# Editing a nanobody against a DUF4258 protein

The target is a DUF4258 domain-containing protein from Eubacteriales.

Target sequence: MDPKIVIRRAAENEEYYFDLPHALEEADKDAITVYDVEEVMIKGKINQKNPSKNRYRLRYKDIQIVVELVNCEVNIITVMREDRRDNYGKNL

Starting nanobody, numbered sequentially along the chain: QVQLQESGGGLVQAGGSLRLSCAASGSDISKFVMGWYRQAPGKQRELVAVIRRKQINYADSVKGRFTISRDNAKNTVYLQMDSLRPEDTAVYYCNAWDWYTDPERYWGQGTQVTVSS

Folding the sequences together gives this model.
């Protein structure tokens, strides 16, 4: 299973979930829309992996997302713009 | 632009039930993040429940007692409040968030819920 393909298809098919309310609160802080998140899922690159937790950090333009793959579900754990200081160097 | 109108608030005895409604106009809310927030006197507004598509989440203090639902045909969101407690007394606000392409938030005027002991 290639996690990049799974994540891309989840966005294209609208078959994913947000970790509510946390992902909503983080998106509000940085003015990130669902369209922005889907662009990262489709066009972004995985720049950090934690396979033991099935978590992947993806980046496109100035947006990063953390995705967790659990069973058949793609869950958006958090979202952020790159210039947030509290996410610099953070482990998954 | 979205306009939101809450209704269904009132005075109820502890242990009772109320059903709040939030009728939306101006846009189809089926893809919006819809939520209920509440604010008691002297406290900050807090999230009670939120719905997006099929995904629902509740504040811990209301889990098992409150149920959020949406009727897309009526462009309306509901909050069924059961087993009400005096600490649920607050102004309840409906919130709509066009999170897909524009992070603009819309708020209703609020409806008062008062739970007497």
């Amino acid at each position: 299973m290639d996690p990049k393909i799974v994540i891309r298809r989840a966005a294209e098919n609208e078959e994913y979930y947000f970790d509510l309310p946390h992902a909503l609160e983080e998106a509000d802080k940085d003015a990130i829309t669902v369209y922005d998140v889907e662009e990262v899922m489709i066009k972004g690159k995985i720049n950090q992996k934690n396979p033991s937790k099935n978590r992947y950090r993806l980046r496109y333009k100035d947006i990063q997302i953390v995705v967790e793959l659990v069973n058949c579900e793609v869950n958006i754990i958090t979202v952020m713009r790159e210039d947030r200081r509290d996410n610099y160097g953070k482990n998954l | 632009q979205v306009q939101l109108q809450e209704s269904g608030g009132g005075l109820v005895q502890a242990g009772g039930s109320l059903r709040l409604s939030c009728a939306a106009s101006g846009s189809d809310i089926s893809k919006f993040v819809m939520g209920w927030y509440r604010q008691a006197p002297g406290k900050q507004r807090e999230l009670v429940a939120v719905i997006r598509r099929k995904q629902i989440n509740y504040a811990d203090s209301v889990k098992g007692r409150f149920t959020i639902s949406r009727d897309n045909a009526k462009n309306t969101v509901y909050l069924q409040m059961d087993s009400l407690r005096p600490e649920d007394t607050a102004v309840y606000y409906c919130n709509a968030w066009d999170w897909y392409t524009d992070p603009e938030r819309y708020w209703g005027q609020g409806t008062q819920v008062t739970v007497s002991s």

All structures and binding changes here are computed predictions, not experimental observations.

## Asparagine 57 to aspartate, aspartate 102 to serine

The binder's Asn57 rests against target Leu20 and hydrogen-bonds to its backbone, while Asp102 grazes target Thr33. What happens when they become aspartate and serine, respectively?

Predicted binding is essentially unchanged, so the starting design remains the parent for further edits. Asp57 still meets Leu20 but loses the hydrogen bond, which may therefore matter little.

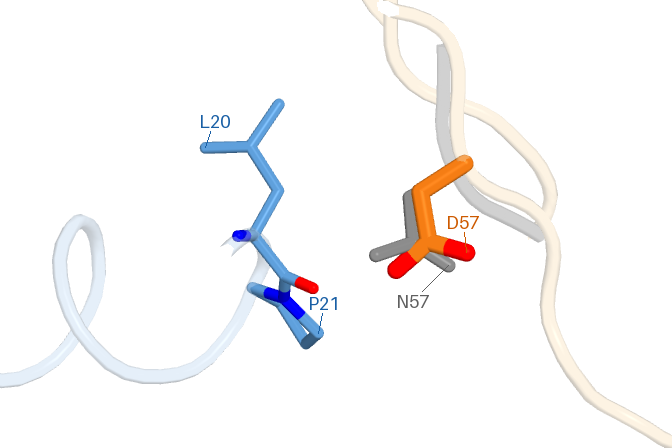
Asparagine 57 to aspartate, with the old side chain gray, the new one orange, and target Leu20 and Pro21 blue. These views use one predicted model apiece and draw its polar contacts as dashes; a bond that most other predictions lack is treated as absent in the text.

## Glutamine 55 to tryptophan, aspartate 102 to asparagine

Gln55, in the binder's CDR2 loop, lies against target Tyr17, Phe18 and Leu20 and hydrogen-bonds to the Phe18 backbone. How does tryptophan fare here, with asparagine replacing the binder's peripheral Asp102?

The pair is expected to reduce affinity and is dropped. No reliable bound structure emerges. Tryptophan may be too bulky, but the two edits cannot be separated.

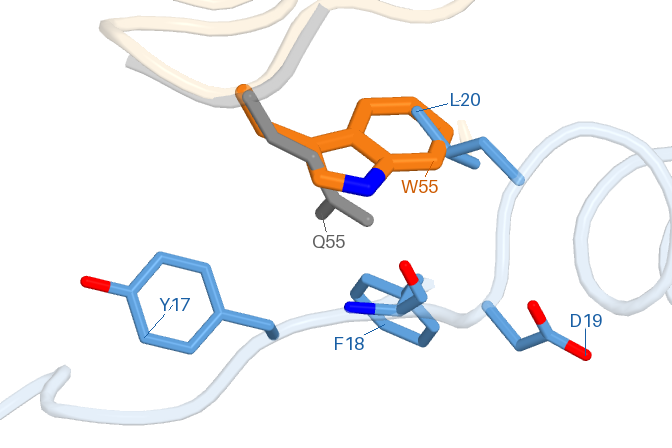
Glutamine 55 to tryptophan, overlaid on the parent's pose beside target Tyr17, Phe18 and Leu20.

## Tryptophan 99 to serine

In the binder's CDR3, Trp99 contacts target Phe18, Leu24, Ala27, Thr33 and Val34 and hydrogen-bonds to the backbones of Ile32 and Val34. What does a small serine do in its place?

The edit is predicted to be roughly harmless, and the parent stays. Only the backbone-to-backbone bond with Val34 survives. The contacts do not explain why losing so much costs so little.

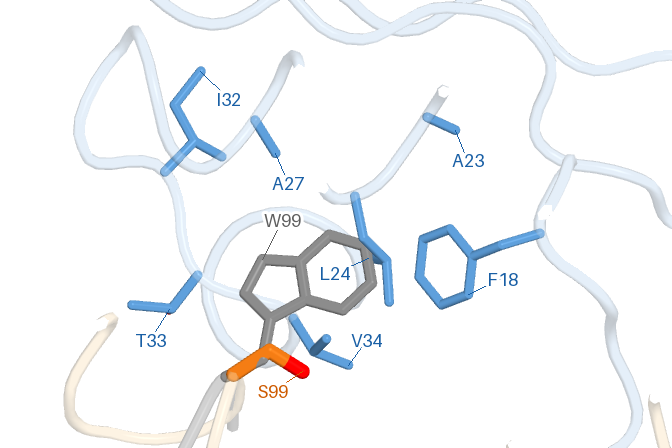
Tryptophan 99 to serine, with target Phe18, Leu24, Ile32 and Val34.

## Tyrosine 100 to histidine

The binder's Tyr100 leans on target Val34, and its backbone hydrogen-bonds to target Thr33. Does histidine change things?

This design comes out about level in the prediction, so tyrosine is retained. His100 only brushes target Thr33 and Tyr35, suggesting that the original contacts are dispensable in this parent.

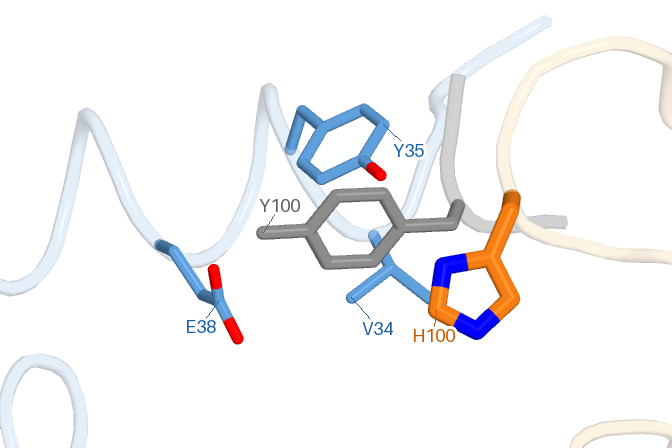
Tyrosine 100 to histidine, near target Val34, Tyr35 and Glu38.

## Valine 33 to tryptophan, glutamine 55 to isoleucine

Val33, in the binder's CDR1, touches target Leu24, and Gln55 bonds to the target's Phe18 backbone. What follows from tryptophan at 33 and isoleucine at 55?

Predicted binding is reduced, and neither edit is kept. The binder's placement is uncertain. Crowding at Leu24 or isoleucine's lack of a hydrogen-bonding side chain could be responsible.

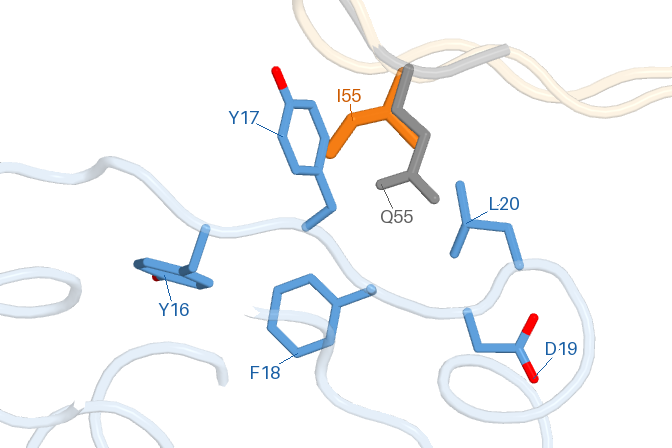
Glutamine 55 to isoleucine, overlaid on the parent's pose near target Tyr17, Phe18 and Leu20.

## Glutamine 55 to phenylalanine

What if the only edit puts phenylalanine where the binder's Gln55 meets target Tyr17, Phe18 and Leu20?

It is expected to hurt, so glutamine stays. The model offers no dependable pose, but this time the loss traces to position 55 alone. Probably the backbone of target Phe18 favors a polar partner, which a phenyl ring cannot supply.

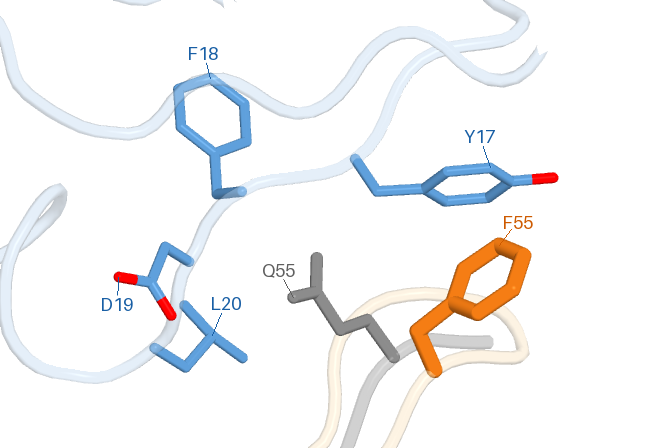
Glutamine 55 to phenylalanine, beside target Tyr17, Phe18, Asp19 and Leu20.

## Asparagine 57 to serine, arginine 105 to histidine

The binder's Asn57 bonds to the target's Leu20 backbone, while Arg105 in CDR3 hardly reaches target Asp28. How do serine at 57 and histidine at 105 compare?

Together they are expected to enhance affinity, and this design becomes the parent. Ser57 preserves the bond and packing with Leu20, and His105 now sits against Asp28 and hydrogen-bonds to it. That bond is a plausible source of the gain, though neither edit is tested alone.

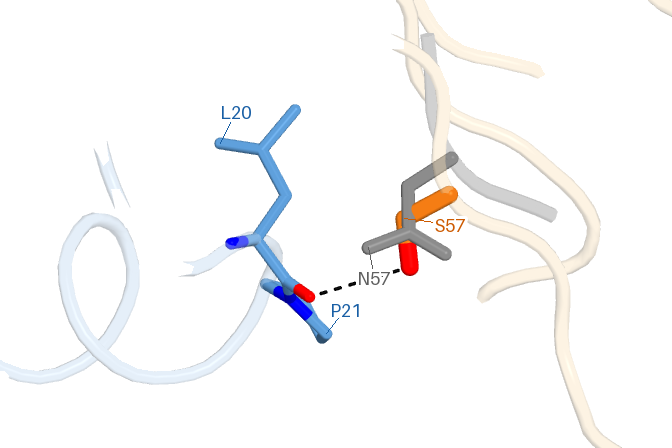
Asparagine 57 to serine, next to target Leu20 and Pro21.

## Tryptophan 97 to tyrosine

Trp97, in the binder's CDR3, rests on Leu24 and Asp28 of a target helix. What does tyrosine do there?

Predicted binding is improved, and the edit is carried forward. Tyr97 keeps both contacts and adds a hydrogen bond to Asp28. Nearby, the binder's Trp99 gains contact with target Ala23, and its Pro103 with target Thr33. Tyrosine likely suits this mixed surface by offering a ring to the leucine and a hydroxyl to the carboxylate.

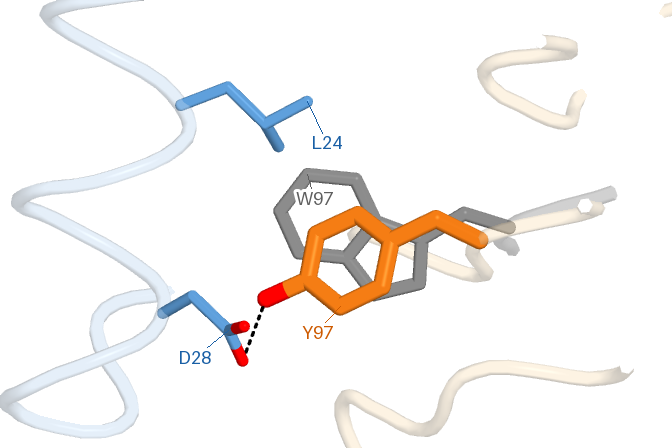
Tryptophan 97 to tyrosine, with target Leu24 and Asp28.

## Tryptophan 99 to alanine

The binder's Trp99 now spans target Phe18, Ala23, Leu24, Ala27, Thr33 and Val34. What is the effect of trimming it to alanine?

The design comes out far behind in the prediction and is discarded. Ala99 retains just the backbone bond to Val34. Uncovering a hydrophobic patch seems a natural cause, yet serine gave up similar contacts harmlessly in the starting design. The ring's importance may depend on the parent, but the contacts leave this unresolved.

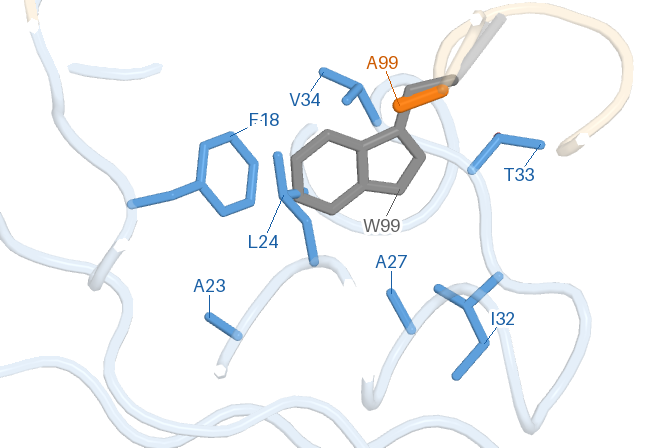
Tryptophan 99 to alanine, among target Phe18, Ala23, Leu24, Ala27 and Val34.

## Tyrosine 100 to leucine

In this parent, the binder's Tyr100 lies against target Val34 and Tyr35. How does leucine perform?

The edit is predicted to be harmful and is left out. Leu100 touches Tyr35 but loses Val34. Histidine lost that contact without penalty in an earlier parent, so a flat, polar ring may matter more than the Val34 contact itself.

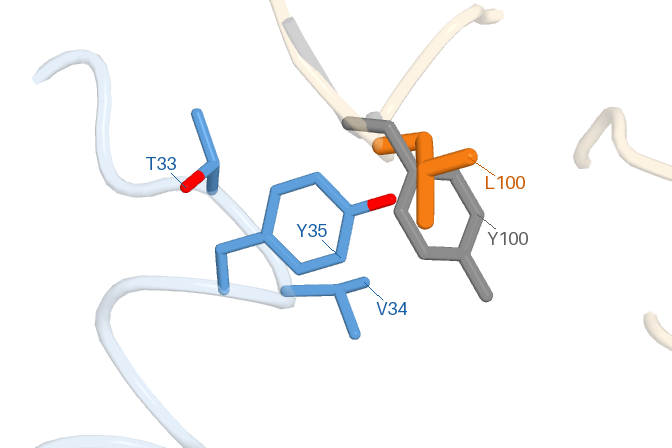
Tyrosine 100 to leucine, beside target Thr33, Val34 and Tyr35.

## Lysine 31 to arginine, serine 57 to valine

Lys31, in the binder's CDR1, has no lasting contact with the target, while Ser57 bonds to the target's Leu20 backbone. What comes of arginine at 31 and valine at 57?

This design comes out ahead in the prediction and is the new parent. Arg31 skims target Tyr35, and Val57 gives up the bond and touches Leu20 only lightly. However, the binder's Val50 and Trp99 both gain contact with Leu20. Better burial of that leucine may explain the result, without singling out either edit.

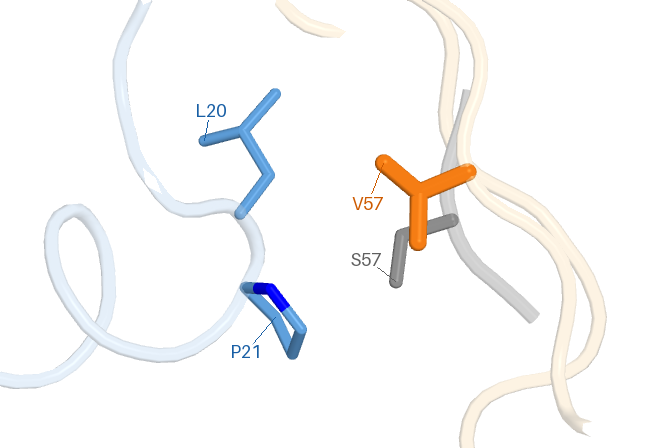
Serine 57 to valine, near target Leu20 and Pro21.

## Arginine 31 to valine, valine 50 to glutamate

The binder's Arg31 grazes target Tyr35, and Val50 in CDR2 presses on target Leu20. What if they become valine and glutamate, respectively?

Predicted binding is greatly reduced, so the parent stands. The complex cannot be modelled with confidence. A charge beside hydrophobic Leu20 is likely costly, although removing the arginine may contribute.

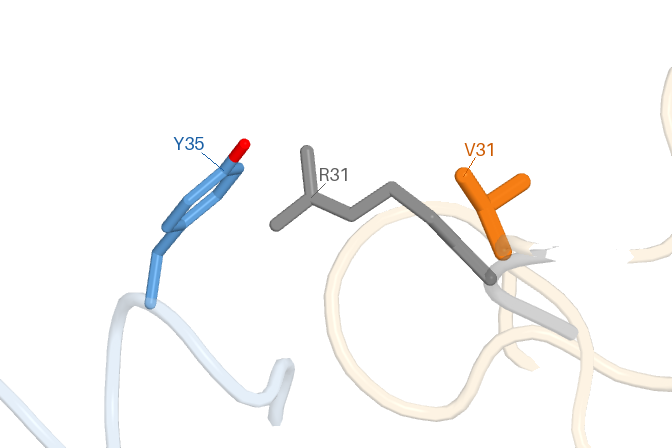
Arginine 31 to valine, overlaid on the parent's pose with target Tyr35.

## Tyrosine 97 to glutamate

The binder's Tyr97 covers target Leu24 and hydrogen-bonds to target Asp28. How does glutamate fare in that spot?

It is expected to hurt badly and is rejected. The packing and hydrogen bond vanish, and Glu97 brings a negative charge close to Asp28. The binder's Val50 also loses target Leu20. Charge repulsion probably compounds the loss of the ring.

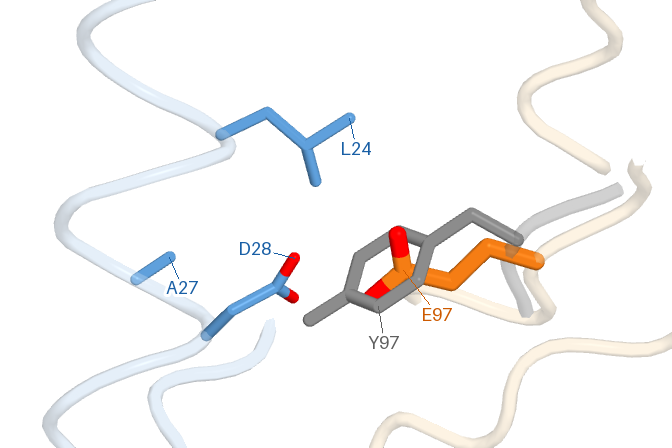
Tyrosine 97 to glutamate, beside target Leu24, Ala27 and Asp28.

## Tyrosine 100 to isoleucine, proline 103 to histidine

In the binder's CDR3, Tyr100 meets target Val34 and Tyr35, and Pro103 meets target Ala31 and Thr33. What do isoleucine at 100 and histidine at 103 bring?

They are expected to reduce affinity sharply, and both are dropped. With no trustworthy pose, the cause is uncertain. Losing tyrosine's ring could matter, as could losing the proline that restrains the loop.

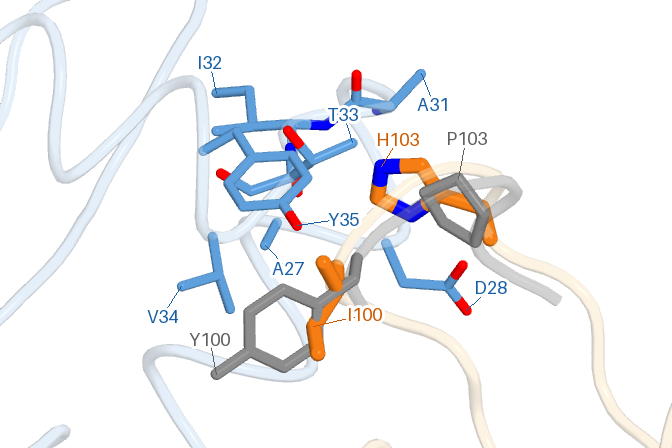
Proline 103 to histidine and tyrosine 100 to isoleucine, with target Ala31, Thr33, Val34 and Tyr35.

## Arginine 52 to phenylalanine

Arg52, in the binder's CDR2, lies along target Phe18. What happens with phenylalanine instead?

The edit is predicted to be helpful and joins the parent. Phe52 keeps the Phe18 contact, where a neutral aromatic ring probably fits better than a charged chain. Elsewhere in the binder, Arg31 gains a salt bridge to target Glu14 and Arg53 gains packing and a hydrogen bond with target Tyr16, though Val50 leaves target Leu20.

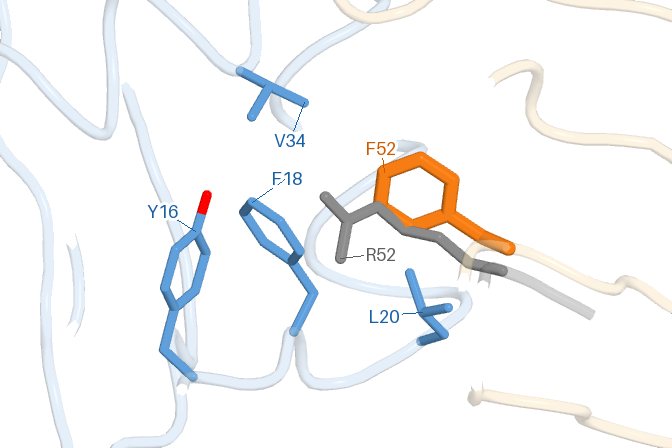
Arginine 52 to phenylalanine, among target Tyr16, Phe18, Leu20 and Val34.

## Glutamine 55 to asparagine, tryptophan 99 to methionine

The binder's Gln55 bonds to the target's Phe18 backbone, and Trp99 covers the hydrophobic patch around target Leu24. How does a design with asparagine at 55 and methionine at 99 compare?

It falls far behind in the prediction, and the parent is kept. Asn55 still touches target Tyr17 and Leu20 but misses the bond, perhaps being too short. Met99 packs against only target Phe18, Leu24 and Val34 and lacks the bond to Ile32. The binder's Tyr97 also loses its bond to target Asp28. Either edit, or both, could be responsible.

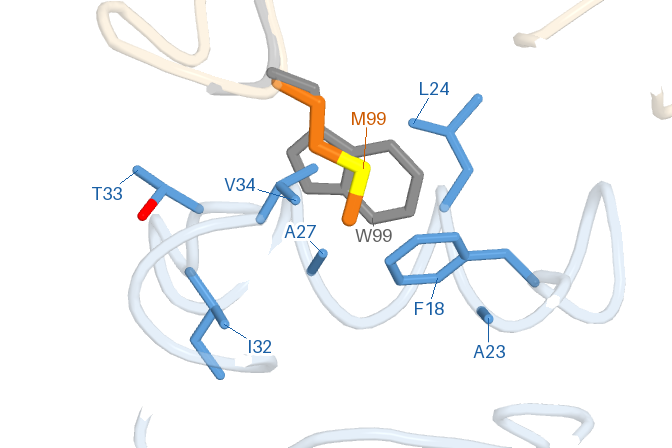
Tryptophan 99 to methionine, with target Phe18, Leu24, Ile32 and Val34.

## What the predictions favor

The best design carries lysine 31 to arginine, arginine 52 to phenylalanine, asparagine 57 to valine, tryptophan 97 to tyrosine and arginine 105 to histidine. Its predicted binding is greatly improved over the start, and its interface is modelled with confidence.

Final sequence: QVQLQESGGGLVQAGGSLRLSCAASGSDISRFVMGWYRQAPGKQRELVAVIFRKQIVYADSVKGRFTISRDNAKNTVYLQMDSLRPEDTAVYYCNAYDWYTDPEHYWGQGTQVTVSS

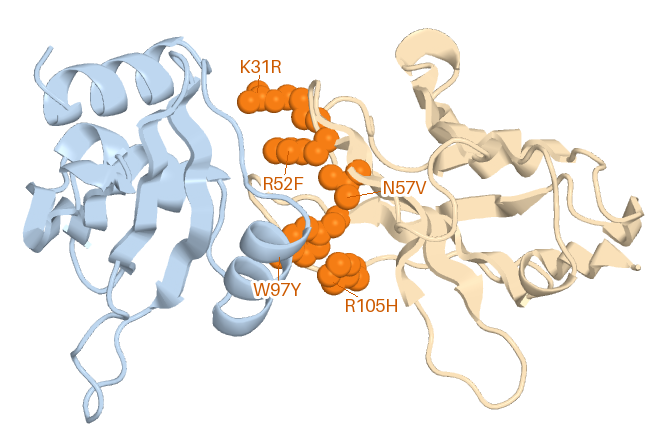
The final complex, with the target pale blue, the binder pale orange and side chains that differ from the start as orange spheres.

The predictions favor aromatic binder residues over the target's hydrophobic surface: Phe52 on Phe18, Tyr97 on Leu24, Tyr100 on Val34 and Tyr35, and Trp99 across the patch between them. Trp99 makes the broadest contact, although the starting design tolerates serine there. Smaller nonpolar binder residues, Val33, Leu47, Val57 and Pro103, complete the packing, with position 57 accepting several small side chains.

They also favor well-placed polar partners. The binder's Arg31 and Arg53 pair with target Glu14, its Tyr97 and His105 hydrogen-bond to target Asp28, and its Gln55 reaches the backbone of target Phe18.

They disfavor replacing the binder's Gln55, an acid at 97, and leucine at 100, as well as shrinking Trp99 in the later parents. Glutamate at 50 and histidine at 103 also deserve caution, though each appears only alongside another edit.